Side-chain substitutions in a minibinder against a fibronectin type-III domain-containing protein

The site posed a problem of mixed chemistry: aromatic and aliphatic side chains, which favor burial, lay among charged and polar groups, which need water or a hydrogen-bonding partner. The target was a fibronectin type-III domain-containing protein from the fish group Clupeocephala, and the sequence used may represent a single domain. The binder was an 89-residue, four-helix miniprotein. All structures and binding effects reported here were computed, not measured.

Target sequence: LLFSTTEFLFTPRGPQMFPCLTYLERNIRVDCEFPATYELPGPYCEYRQDGRLVGSTYPNAVTYVSIEDRRRSNVSLVSPTLCRLTWSPLADEKPFTYTCRVHQGNSWKENSMAVHHSEWSSLKTVRHGFCHW

Starting binder sequence: PLHELPEEEMNRIVDRLYEKYKREGGDNPKMRKYFKQIMQIAMRIAIAEERGDEKELKRQQEEMARVKAQMSPEDALLMKQLITRLLNQ

Here is the predicted structure of the unmutated complex.
Amino acid sequence: LLFSTTEFLFTPRGPQMFPCLTYLERNIRVDCEFPATYELPGPYCEYRQDGRLVGSTYPNAVTYVSIEDRRRSNVSLVSPTLCRLTWSPLADEKPFTYTCRVHQGNSWKENSMAVHHSEWSSLKTVRHGFCHW
Amino acid sequence: PLHELPEEEMNRIVDRLYEKYKREGGDNPKMRKYFKQIMQIAMRIAIAEERGDEKELKRQQEEMARVKAQMSPEDALLMKQLITRLLNQ
């Protein structure tokens, strides 16, 4: 199984990440799903690429994101349990490892995922369609 | 170019993805049926989006919702996780 204990058989550790490729905008989208705890303050989400902060839902956090990255990212809290990064890649941009960190109350949990492109053109169709799950 | 993908080629793609899914320990007949349906719908969504066919896009999105509703929330999450892993290898 994906987890080492029964407690975690179908309960993920930290937020669950679901990347996809949008068709019209050619963006990388990284959804970050997490359980609601109802603890305040929050939820707040932060996204990093290889450790670099590229977006956040915190008030004023934008000042810690470079101007170039701000132009290429959009981060929002879509629902009380879902954050979304939309990233506009440059041509030939190398893949990043994405980290989503979710703050709720006085604590945070995070997860990371390398976002790879399939080398098979037939998988591209499914990757675009999966954005609509 | 997605708009000229014939049904037989879609089925071959689904079959190949399913074989990859099975290698990762996912061989469950019930989940296999849902996996094939979801992959076919996802490909039809992508084709509709490329064509700008909003009516077909909405129809296929509704079909995806119907298939997801046939699964428990836990099974649907497991399916989403497995597909995500498959597509990001």
């Amino acid at each position: 199984l994906l987890f080492s204990t029964t407690e975690f058989l179908f309960t993920p550790r930290g937020p669950q990440m679901f990347p996809c490729l949008t068709y019209l905008e050619r963006n990388i989208r990284v959804d970050c799903e997490f359980p609601a705890t109802y603890e305040l303050p929050g939820p707040y989400c932060e996204y990093r690429q290889d450790g670099r902060l590229v977006g956040s839902t915190y008030p004023n956090a934008v000042t810690y994101v470079s101007i170039e990255d701000r132009r290429r990212s959009n981060v929002s809290l879509v629902s009380p349990t879902l954050c979304r990064l939309t990233w506009s890649p440059l041509a030939d941009e190398k893949p990043f490892t994405y980290t989503c960190r979710v703050h709720q109350g006085n604590s945070w949990k995070e997860n990371s995922m390398a976002v790879h492109h399939s080398e098979w053109s037939s998988l591209k169709t499914v990757r675009h369609g999966f954005c609509h799950w | 170019p997605l708009h000229e993908l014939p049904e037989e080629e879609m089925n071959r793609i689904v079959d190949r993805l399913y074989e990859k899914y099975k290698r990762e320990g996912g061989d469950n007949p019930k989940m296999r049926k849902y996996f094939k349906q979801i992959m076919q719908i996802a490909m039809r969504i992508a084709i509709a989006e490329e064509r700008g066919d909003e009516k077909e896009l909405k129809r296929q999105q509704e079909e995806m919702a119907r298939v997801k509703a046939q699964m428990s929330p836990e099974d649907a999450l497991l399916m989403k996780q497995l597909i995500t892993r498959l597509l990001n290898q």

In the starting model, binder helices 2 and 4 made most of the contacts. Helix 2 lay along the target helix around T125, V126, G129 and H132, while helix 4 reached target F18, F130 and W133. Each trial altered the baseline, meaning the best design up to that point, and was compared with it. Substituted positions are always the binder's.

Trial 1. The substitutions were M to Y at position 79 and L to M at position 87, both in helix 4. M79 had touched target W133, and L87 had rested against target V126, R127 and F130, with a backbone hydrogen bond to R127. When both were put into the binder, predicted affinity fell sharply. No reliable bound arrangement emerged, so the loss could not be traced to a particular contact or substitution.

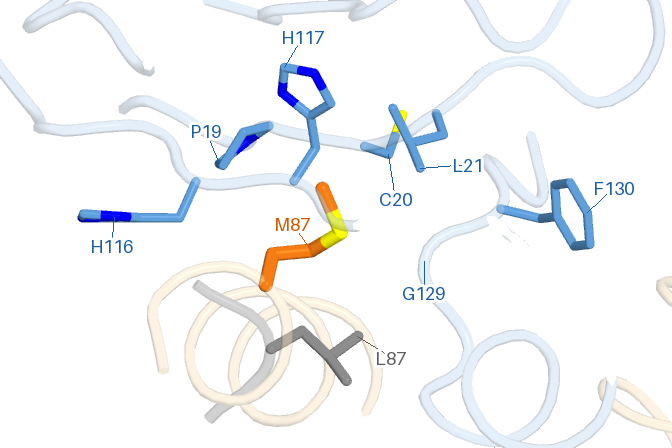
L to M at position 87 is shown with target P19, L21 and F130, with the old side chain gray, the new one orange and target residues blue, as in all close-ups. In every panel, a dashed line is a polar contact in that particular model; some don't hold up in repeat predictions, and the text doesn't count them.

Trial 2. I to Q at position 13 altered a helix 1 residue that had lain against target S122. Carrying it, the binder was predicted to attach about as firmly as before. Q13 formed a hydrogen bond to S122, apparently an even trade for the nonpolar contact. The baseline was retained.

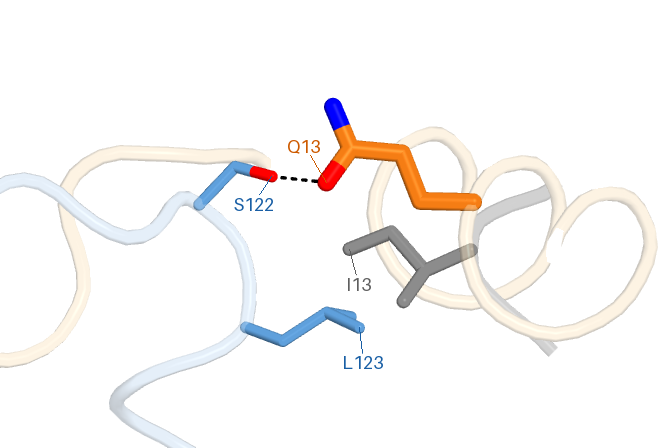
I to Q at position 13 is shown with target S122 and L123.

Trial 3. A to I at position 46 was paired with L to F at position 78. A46, in helix 2, had touched target T125, while L78, in helix 4, had only grazed target F10. After these substitutions, computed affinity was lower. I46 met target Y23, H128 and G129, and F78 reached target E7, but binder E49 lost its contact with Y23 and binder Q61 its hydrogen bond to target H132. The branched isoleucine may have crowded its neighbors, although its effect was not isolated.

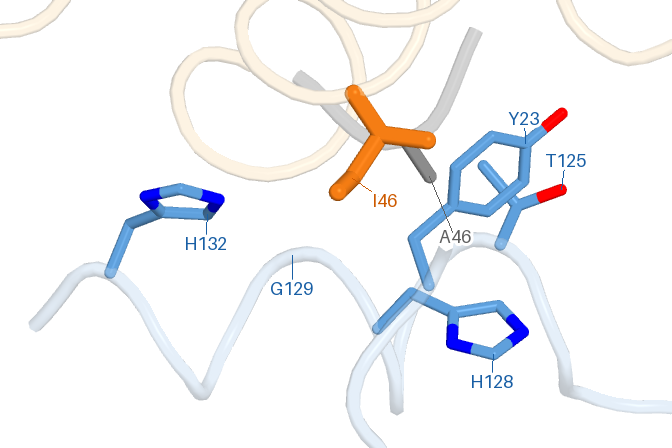
A to I at position 46 is shown with target Y23, T125, H128 and G129.

Trial 4. E to D at position 50 accompanied N to E at position 88. E50, in helix 2, had contacted and hydrogen-bonded to target Y23, and N88, just beyond helix 4, had brushed target P19, V115, H116 and R127. On this prediction, the pair made binding weaker. D50 preserved both interactions with Y23, while E88 met target P19 and M113 and hydrogen-bonded to the H116 backbone. These contacts did not explain the decline, though partly burying a new charge could have been costly.

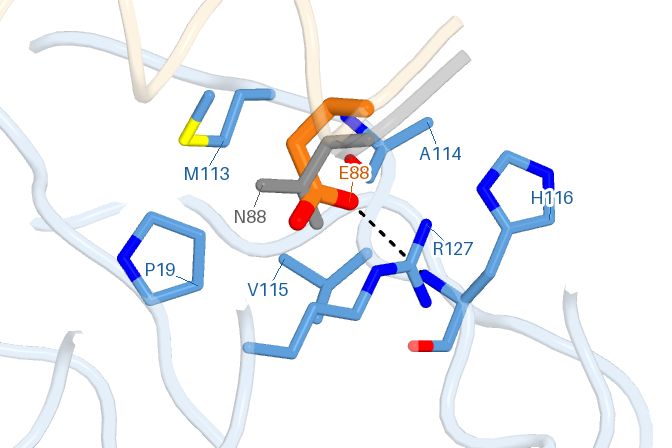
N to E at position 88 is shown with target P19, M113, H116 and R127.

Trial 5. The substitutions were A to S at position 42, in helix 2, and L to F at position 86, in helix 4. A42 had faced target G129, and L86 had no consistent partner. The pair was a likely improvement in binding and entered the baseline. S42 touched target V126 as well as G129, and F86 reached target L123. Binder I38 gained target F130, although binder M79 lost target W133. Serine was plausibly small enough to fit against glycine while phenylalanine extended the nonpolar surface, but their contributions were not separated.

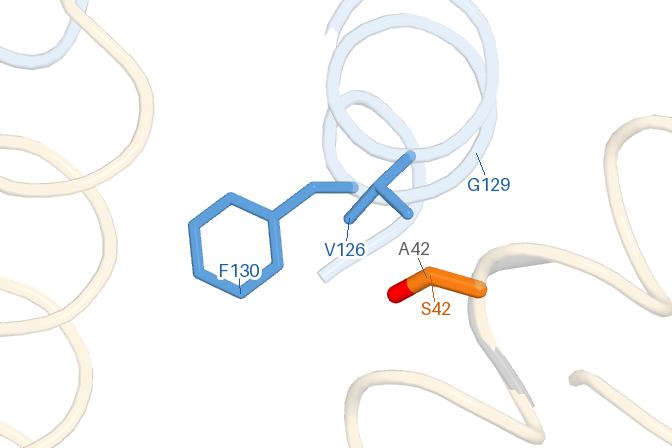
A to S at position 42 is shown with target V126, G129 and F130.

Trial 6. R to D at position 16 was combined with L to E at position 87. R16, in helix 1, had skimmed target W120, whereas L87 had sat against target V126, R127 and F130. This variant greatly underperformed the baseline in predicted binding. The model could not place it dependably on the target. A carboxylate would be expected to suit the greasy surroundings of position 87 poorly, but the charge reversal at 16 may also have mattered.

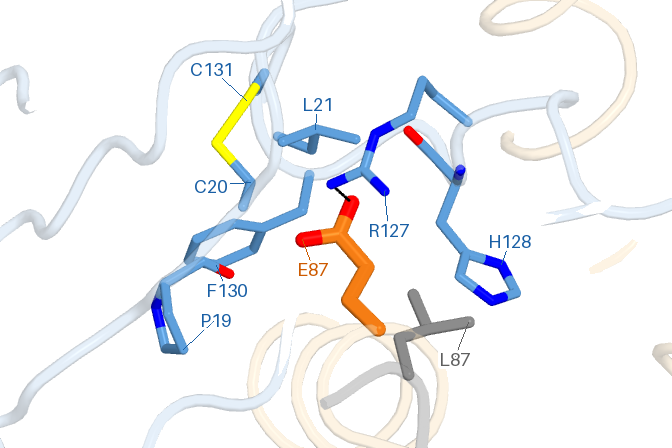
L to E at position 87 is shown with target P19, L21, R127 and F130.

Trial 7. G to L at position 26 came with K to F at position 80. G26, in a loop, had no lasting target contact. K80, in helix 4, had lain against target F18, F130 and W133 and formed a salt bridge with target E33. With both introduced, modelled affinity dropped steeply. F80 kept the aromatic contacts but could not pair with E33, and L26 found no regular partner. Losing the salt bridge was a plausible cause, as was replacing a flexible loop glycine.

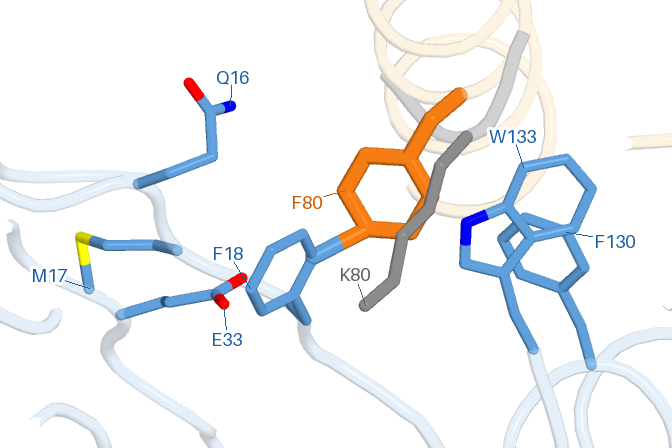
K to F at position 80 is shown with target F18, E33, F130 and W133.

Trial 8. S to R at position 42 was paired with M to F at position 71. S42 had touched target V126 and G129, and the loop residue M71 had made glancing contact with target W133. Carrying both, the binder was predicted to attach far less firmly. Its position on the target was too uncertain to assign contacts. Arginine may have been too long for the space opposite G129, though F71 could have contributed.

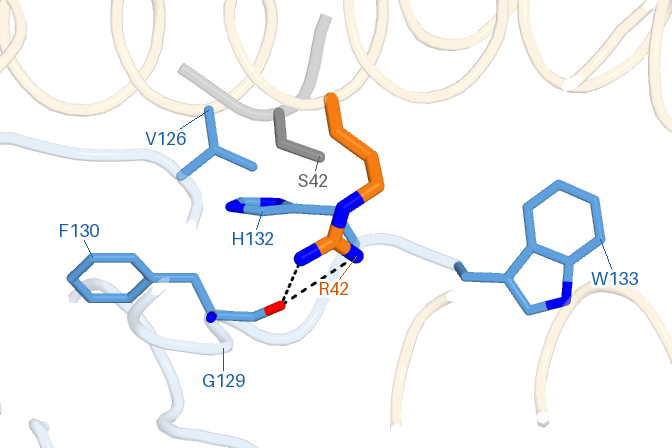
S to R at position 42 is shown with target V126, G129, F130 and W133.

Trial 9. The substitutions were I to A at position 13 and L to Q at position 82. I13 now only grazed target S122, and L82, in helix 4, had no stable partner. After the changes, computed affinity was essentially the same. A13 still brushed S122 and Q82 remained unengaged, suggesting that neither position contributed much. Neither substitution was kept.

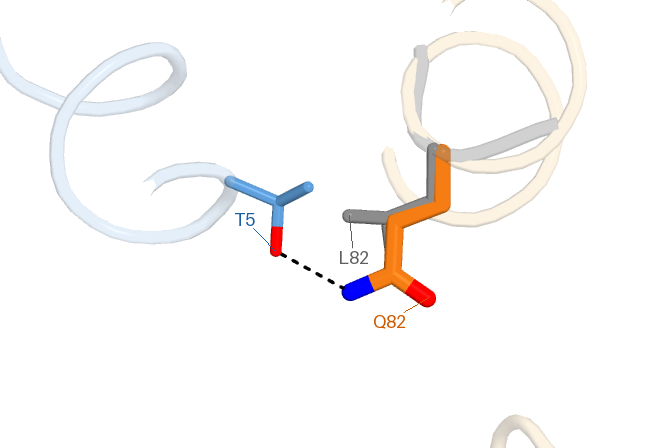
L to Q at position 82 is shown with target T5.

Trial 10. N to L at position 88 replaced an amide that, in the current baseline, hydrogen-bonded to the backbone of target A114 and H116. On this prediction, the substitution made binding much weaker. L88 contacted target P19, M113 and V115 and bonded to H116 through its own backbone, while binder Q89 lost a backbone hydrogen bond to target S118. Nonpolar contact apparently could not replace the amide's bonds. Together with trial 4, this suggested a preference for a short, neutral, polar side chain.

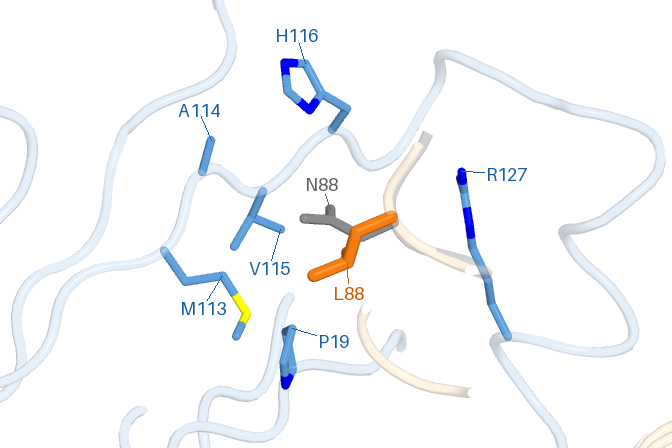
N to L at position 88 is shown with target P19, M113, A114, V115 and H116.

Trial 11. T to Q at position 84 accompanied L to F at position 87. T84, in helix 4, had touched target F18 and P19, and L87 had occupied its patch on target V126, R127 and F130. The pair was a likely setback for binding. Q84 added a hydrogen bond to the target M17 backbone, and F87 reached target L123 but lost the backbone bond to R127. The binder shifted, parting its I38 from F130 and its S42 from V126. The larger side chains may have displaced it from a closer fit.

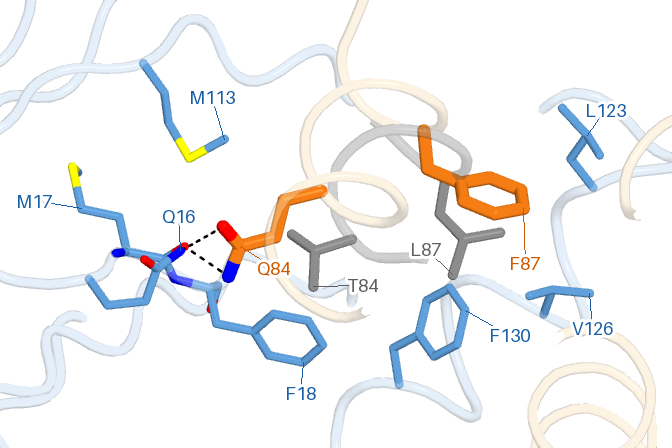
L to F at position 87 and T to Q at position 84 are shown with target M17, F18, L123, V126 and F130.

Trial 12. M to W at position 39 was combined with Q to S at position 89. M39, in helix 2, had rested on target V126, and the terminal Q89 had shared a backbone hydrogen bond with target S118. The resulting binder fell far short of the baseline in predicted binding. No trustworthy complex was obtained. Serine could in principle make the same backbone bond, so the bulky tryptophan was the likelier, though unproven, cause.

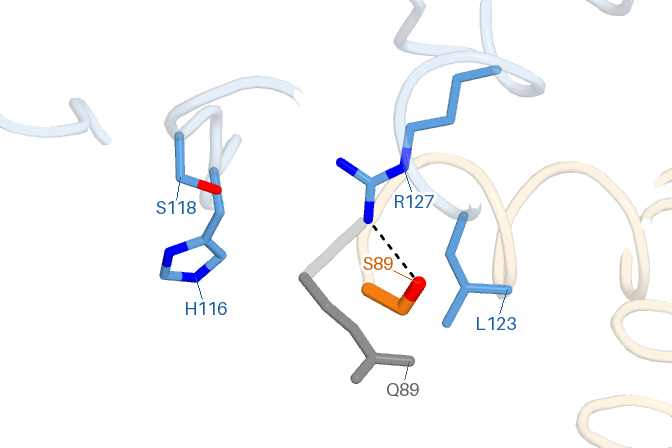
Q to S at position 89 is shown with target H116, S118, L123 and R127.

Trial 13. The substitutions were Q to L at position 61, in helix 3, and I to M at position 83, in helix 4. Q61 had hydrogen-bonded to target H132, and I83 had touched target F130. When both were put into the binder, predicted affinity rose, and they joined the baseline. L61 lay against H132 and M83 stayed on F130. Binder S42, M64 and M71 gained contacts with target F130, H132 and W133, respectively. Leucine and flexible methionine may together have let the binder settle more closely around these rings.

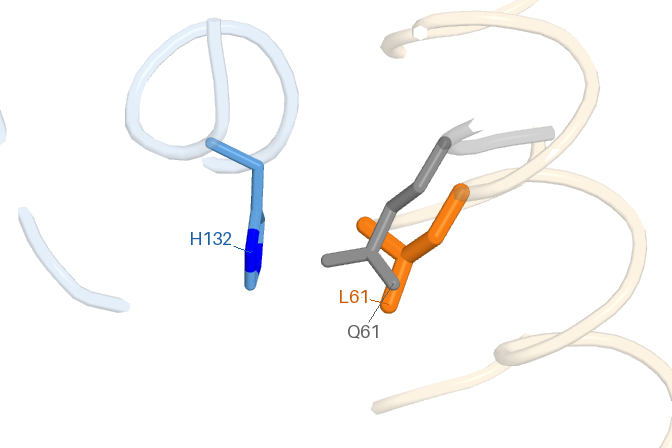
Q to L at position 61 is shown with target H132.

Trial 14. I to Y at position 38 changed a helix 2 residue that had lain against target F130 and W133. Carrying it, the binder was expected to attach much less firmly. Y38 retained those partners, reached target G129 and hydrogen-bonded to the backbone of V126 and F130. However, binder S42 lost G129 and F130, and binder M43 lost target T125. The ring probably intruded on space that let helix 2 sit close, outweighing the new bonds.

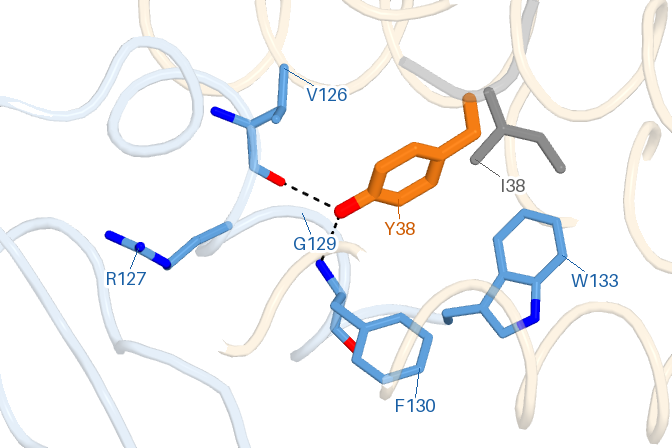
I to Y at position 38 is shown with target V126, G129, F130 and W133.

Trial 15. I to W at position 38 was paired with L to E at position 87. I38 had touched target F130 and W133, and L87 now spanned target L123, V126, R127 and F130. After these substitutions, computed affinity was far lower. W38 kept its aromatic partners, but E87 held no consistent contact and the binder moved, separating its I45 from target G129. Excess bulk at 38 and charge at 87 were both plausible causes, in line with trials 14 and 6.

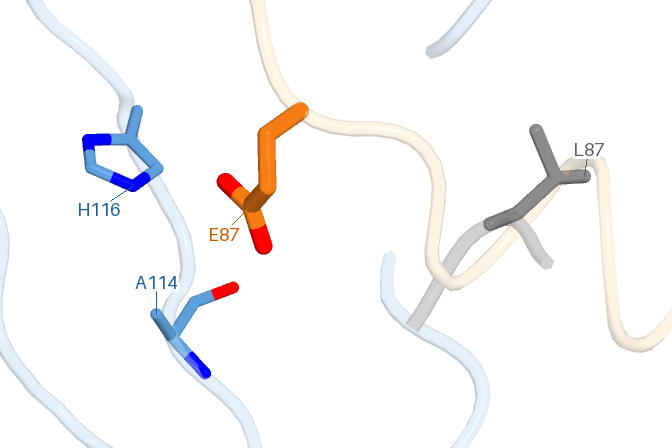
L to E at position 87 is shown with target A114 and H116, with the old binder superimposed on the new pose.

Trial 16. E to D at position 49 came with L to I at position 87. E49, in helix 2, had touched target Y23 and hydrogen-bonded to target H132, while L87 had covered target L123, V126, R127 and F130. On this prediction, the pair weakened binding greatly. The shorter D49 turned to target L24 and bonded to H128 instead, and I87 kept only R127 and F130. Both changes preserved chemical class, so reach and branching probably mattered, though neither was tested alone.

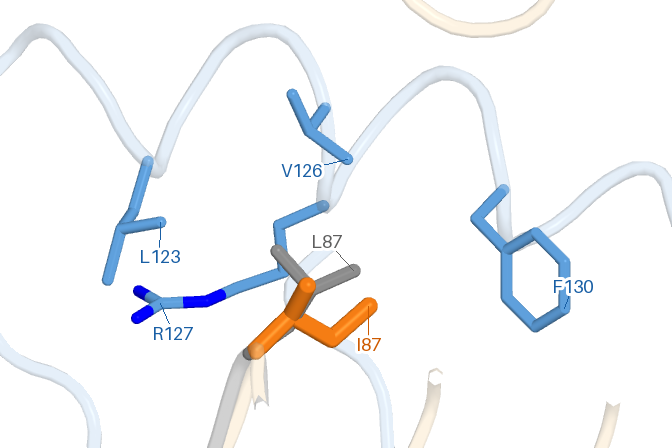
L to I at position 87 is shown with target L123, V126, R127 and F130.

Trial 17. M to E at position 43 altered a helix 2 residue that had contacted target T125 and V126. It was a likely improvement in binding and was carried forward. E43 kept the same partners. Binder L2 gained target Y23 and K124, and binder H3 made a backbone hydrogen bond to T125, but these also appeared in trials 11 and 16 and so did not fully explain the gain. Glutamate may have suited a target helix bearing positive K124 and R127, although it formed no salt bridge.

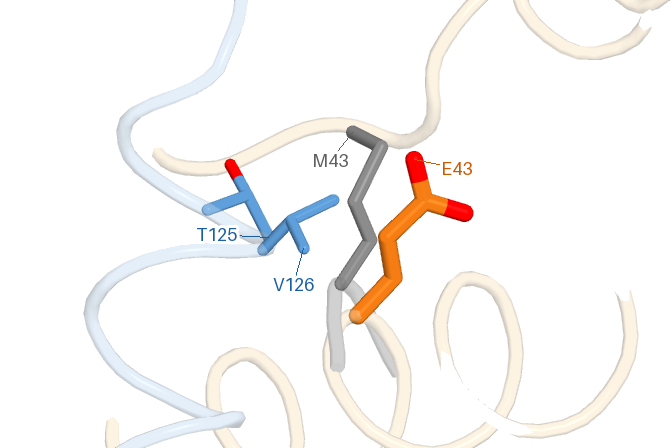
M to E at position 43 is shown with target T125 and V126.

Trial 18. S to Y at position 42 replaced a residue that had fitted against target V126, G129 and F130. This variant performed far below the baseline in modelled binding. Y42 extended to target W133, but binder I38 lost F130 and W133, and binder I45 lost G129. The ring apparently displaced its neighbors, supporting the inference from trial 8 that this position had little spare room.

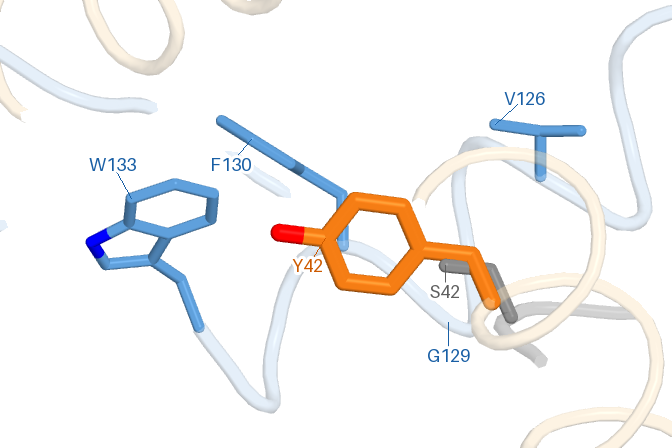
S to Y at position 42 is shown with target V126, G129, F130 and W133.

Trial 19. The substitutions were I to Y at position 47 and K to L at position 80. I47, in helix 2, had touched target T125, and K80 had contacted target F18 and W133 while pairing with target E33. With both introduced, predicted affinity fell. Y47 stayed on T125, and L80 lay against F18, F130 and W133 without the salt bridge. Binder M64 and M71 also lost W133. As in trial 7, the missing charge pair offered a reasonable explanation, though a second substitution was again present.

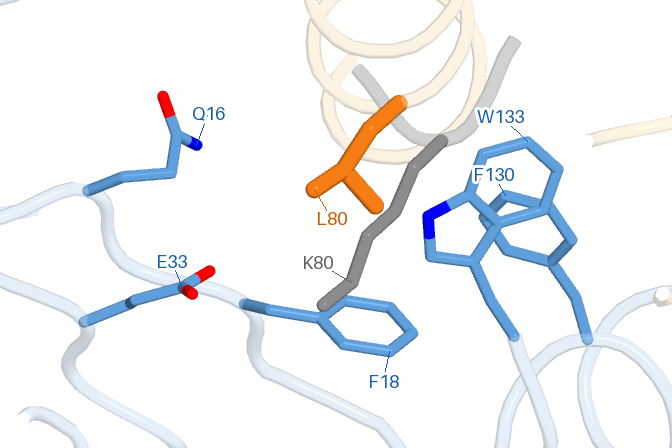
K to L at position 80 is shown with target F18, E33, F130 and W133.

The best design overall was that of trial 17, which was predicted to bind far better than the start and had a confidently modelled interface. It carried A to S at position 42, M to E at 43, Q to L at 61, I to M at 83 and L to F at 86.

Final binder sequence: PLHELPEEEMNRIVDRLYEKYKREGGDNPKMRKYFKQIMQISERIAIAEERGDEKELKRQLEEMARVKAQMSPEDALLMKQLMTRFLNQ

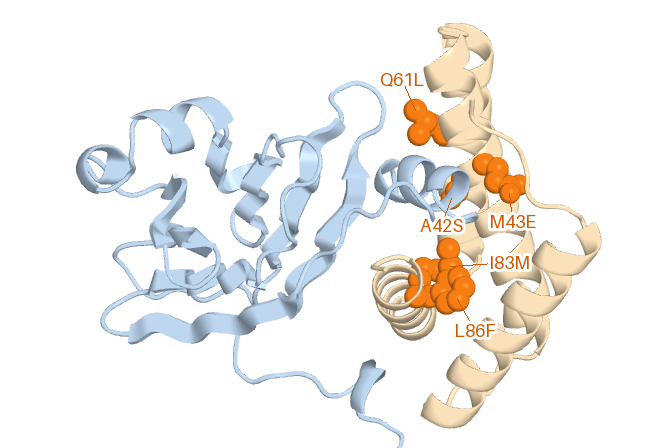
The whole final complex is shown with the target pale blue, the binder pale orange and the side chains that differ from the start as orange spheres.

The predictions favored a close, mostly nonpolar fit around target L123, V126, G129, F130, H132 and W133. In binder helix 2, this meant isoleucine at 38, methionine at 39 and small residues at 42 and 46, with glutamate preferred to methionine at 43. Leucine at 61, methionine at 83 and phenylalanine at 86 were favored as parts of pairs. Leucine appeared best suited to 87, although every alternative came with a second substitution.

Around that core, the predictions favored polar side chains of the appropriate reach: binder E49 for target H132, binder K80 for target E33, and binder N88 for the target backbone at A114 and H116. Positions 13 and 82 tolerated the changes tried. The clearest things to avoid were tyrosine at 38 or 42 and leucine at 88, each strongly disfavored on its own despite making new contacts. Paired trials also argued against a negative charge at 87 and against losing the positive charge at 80.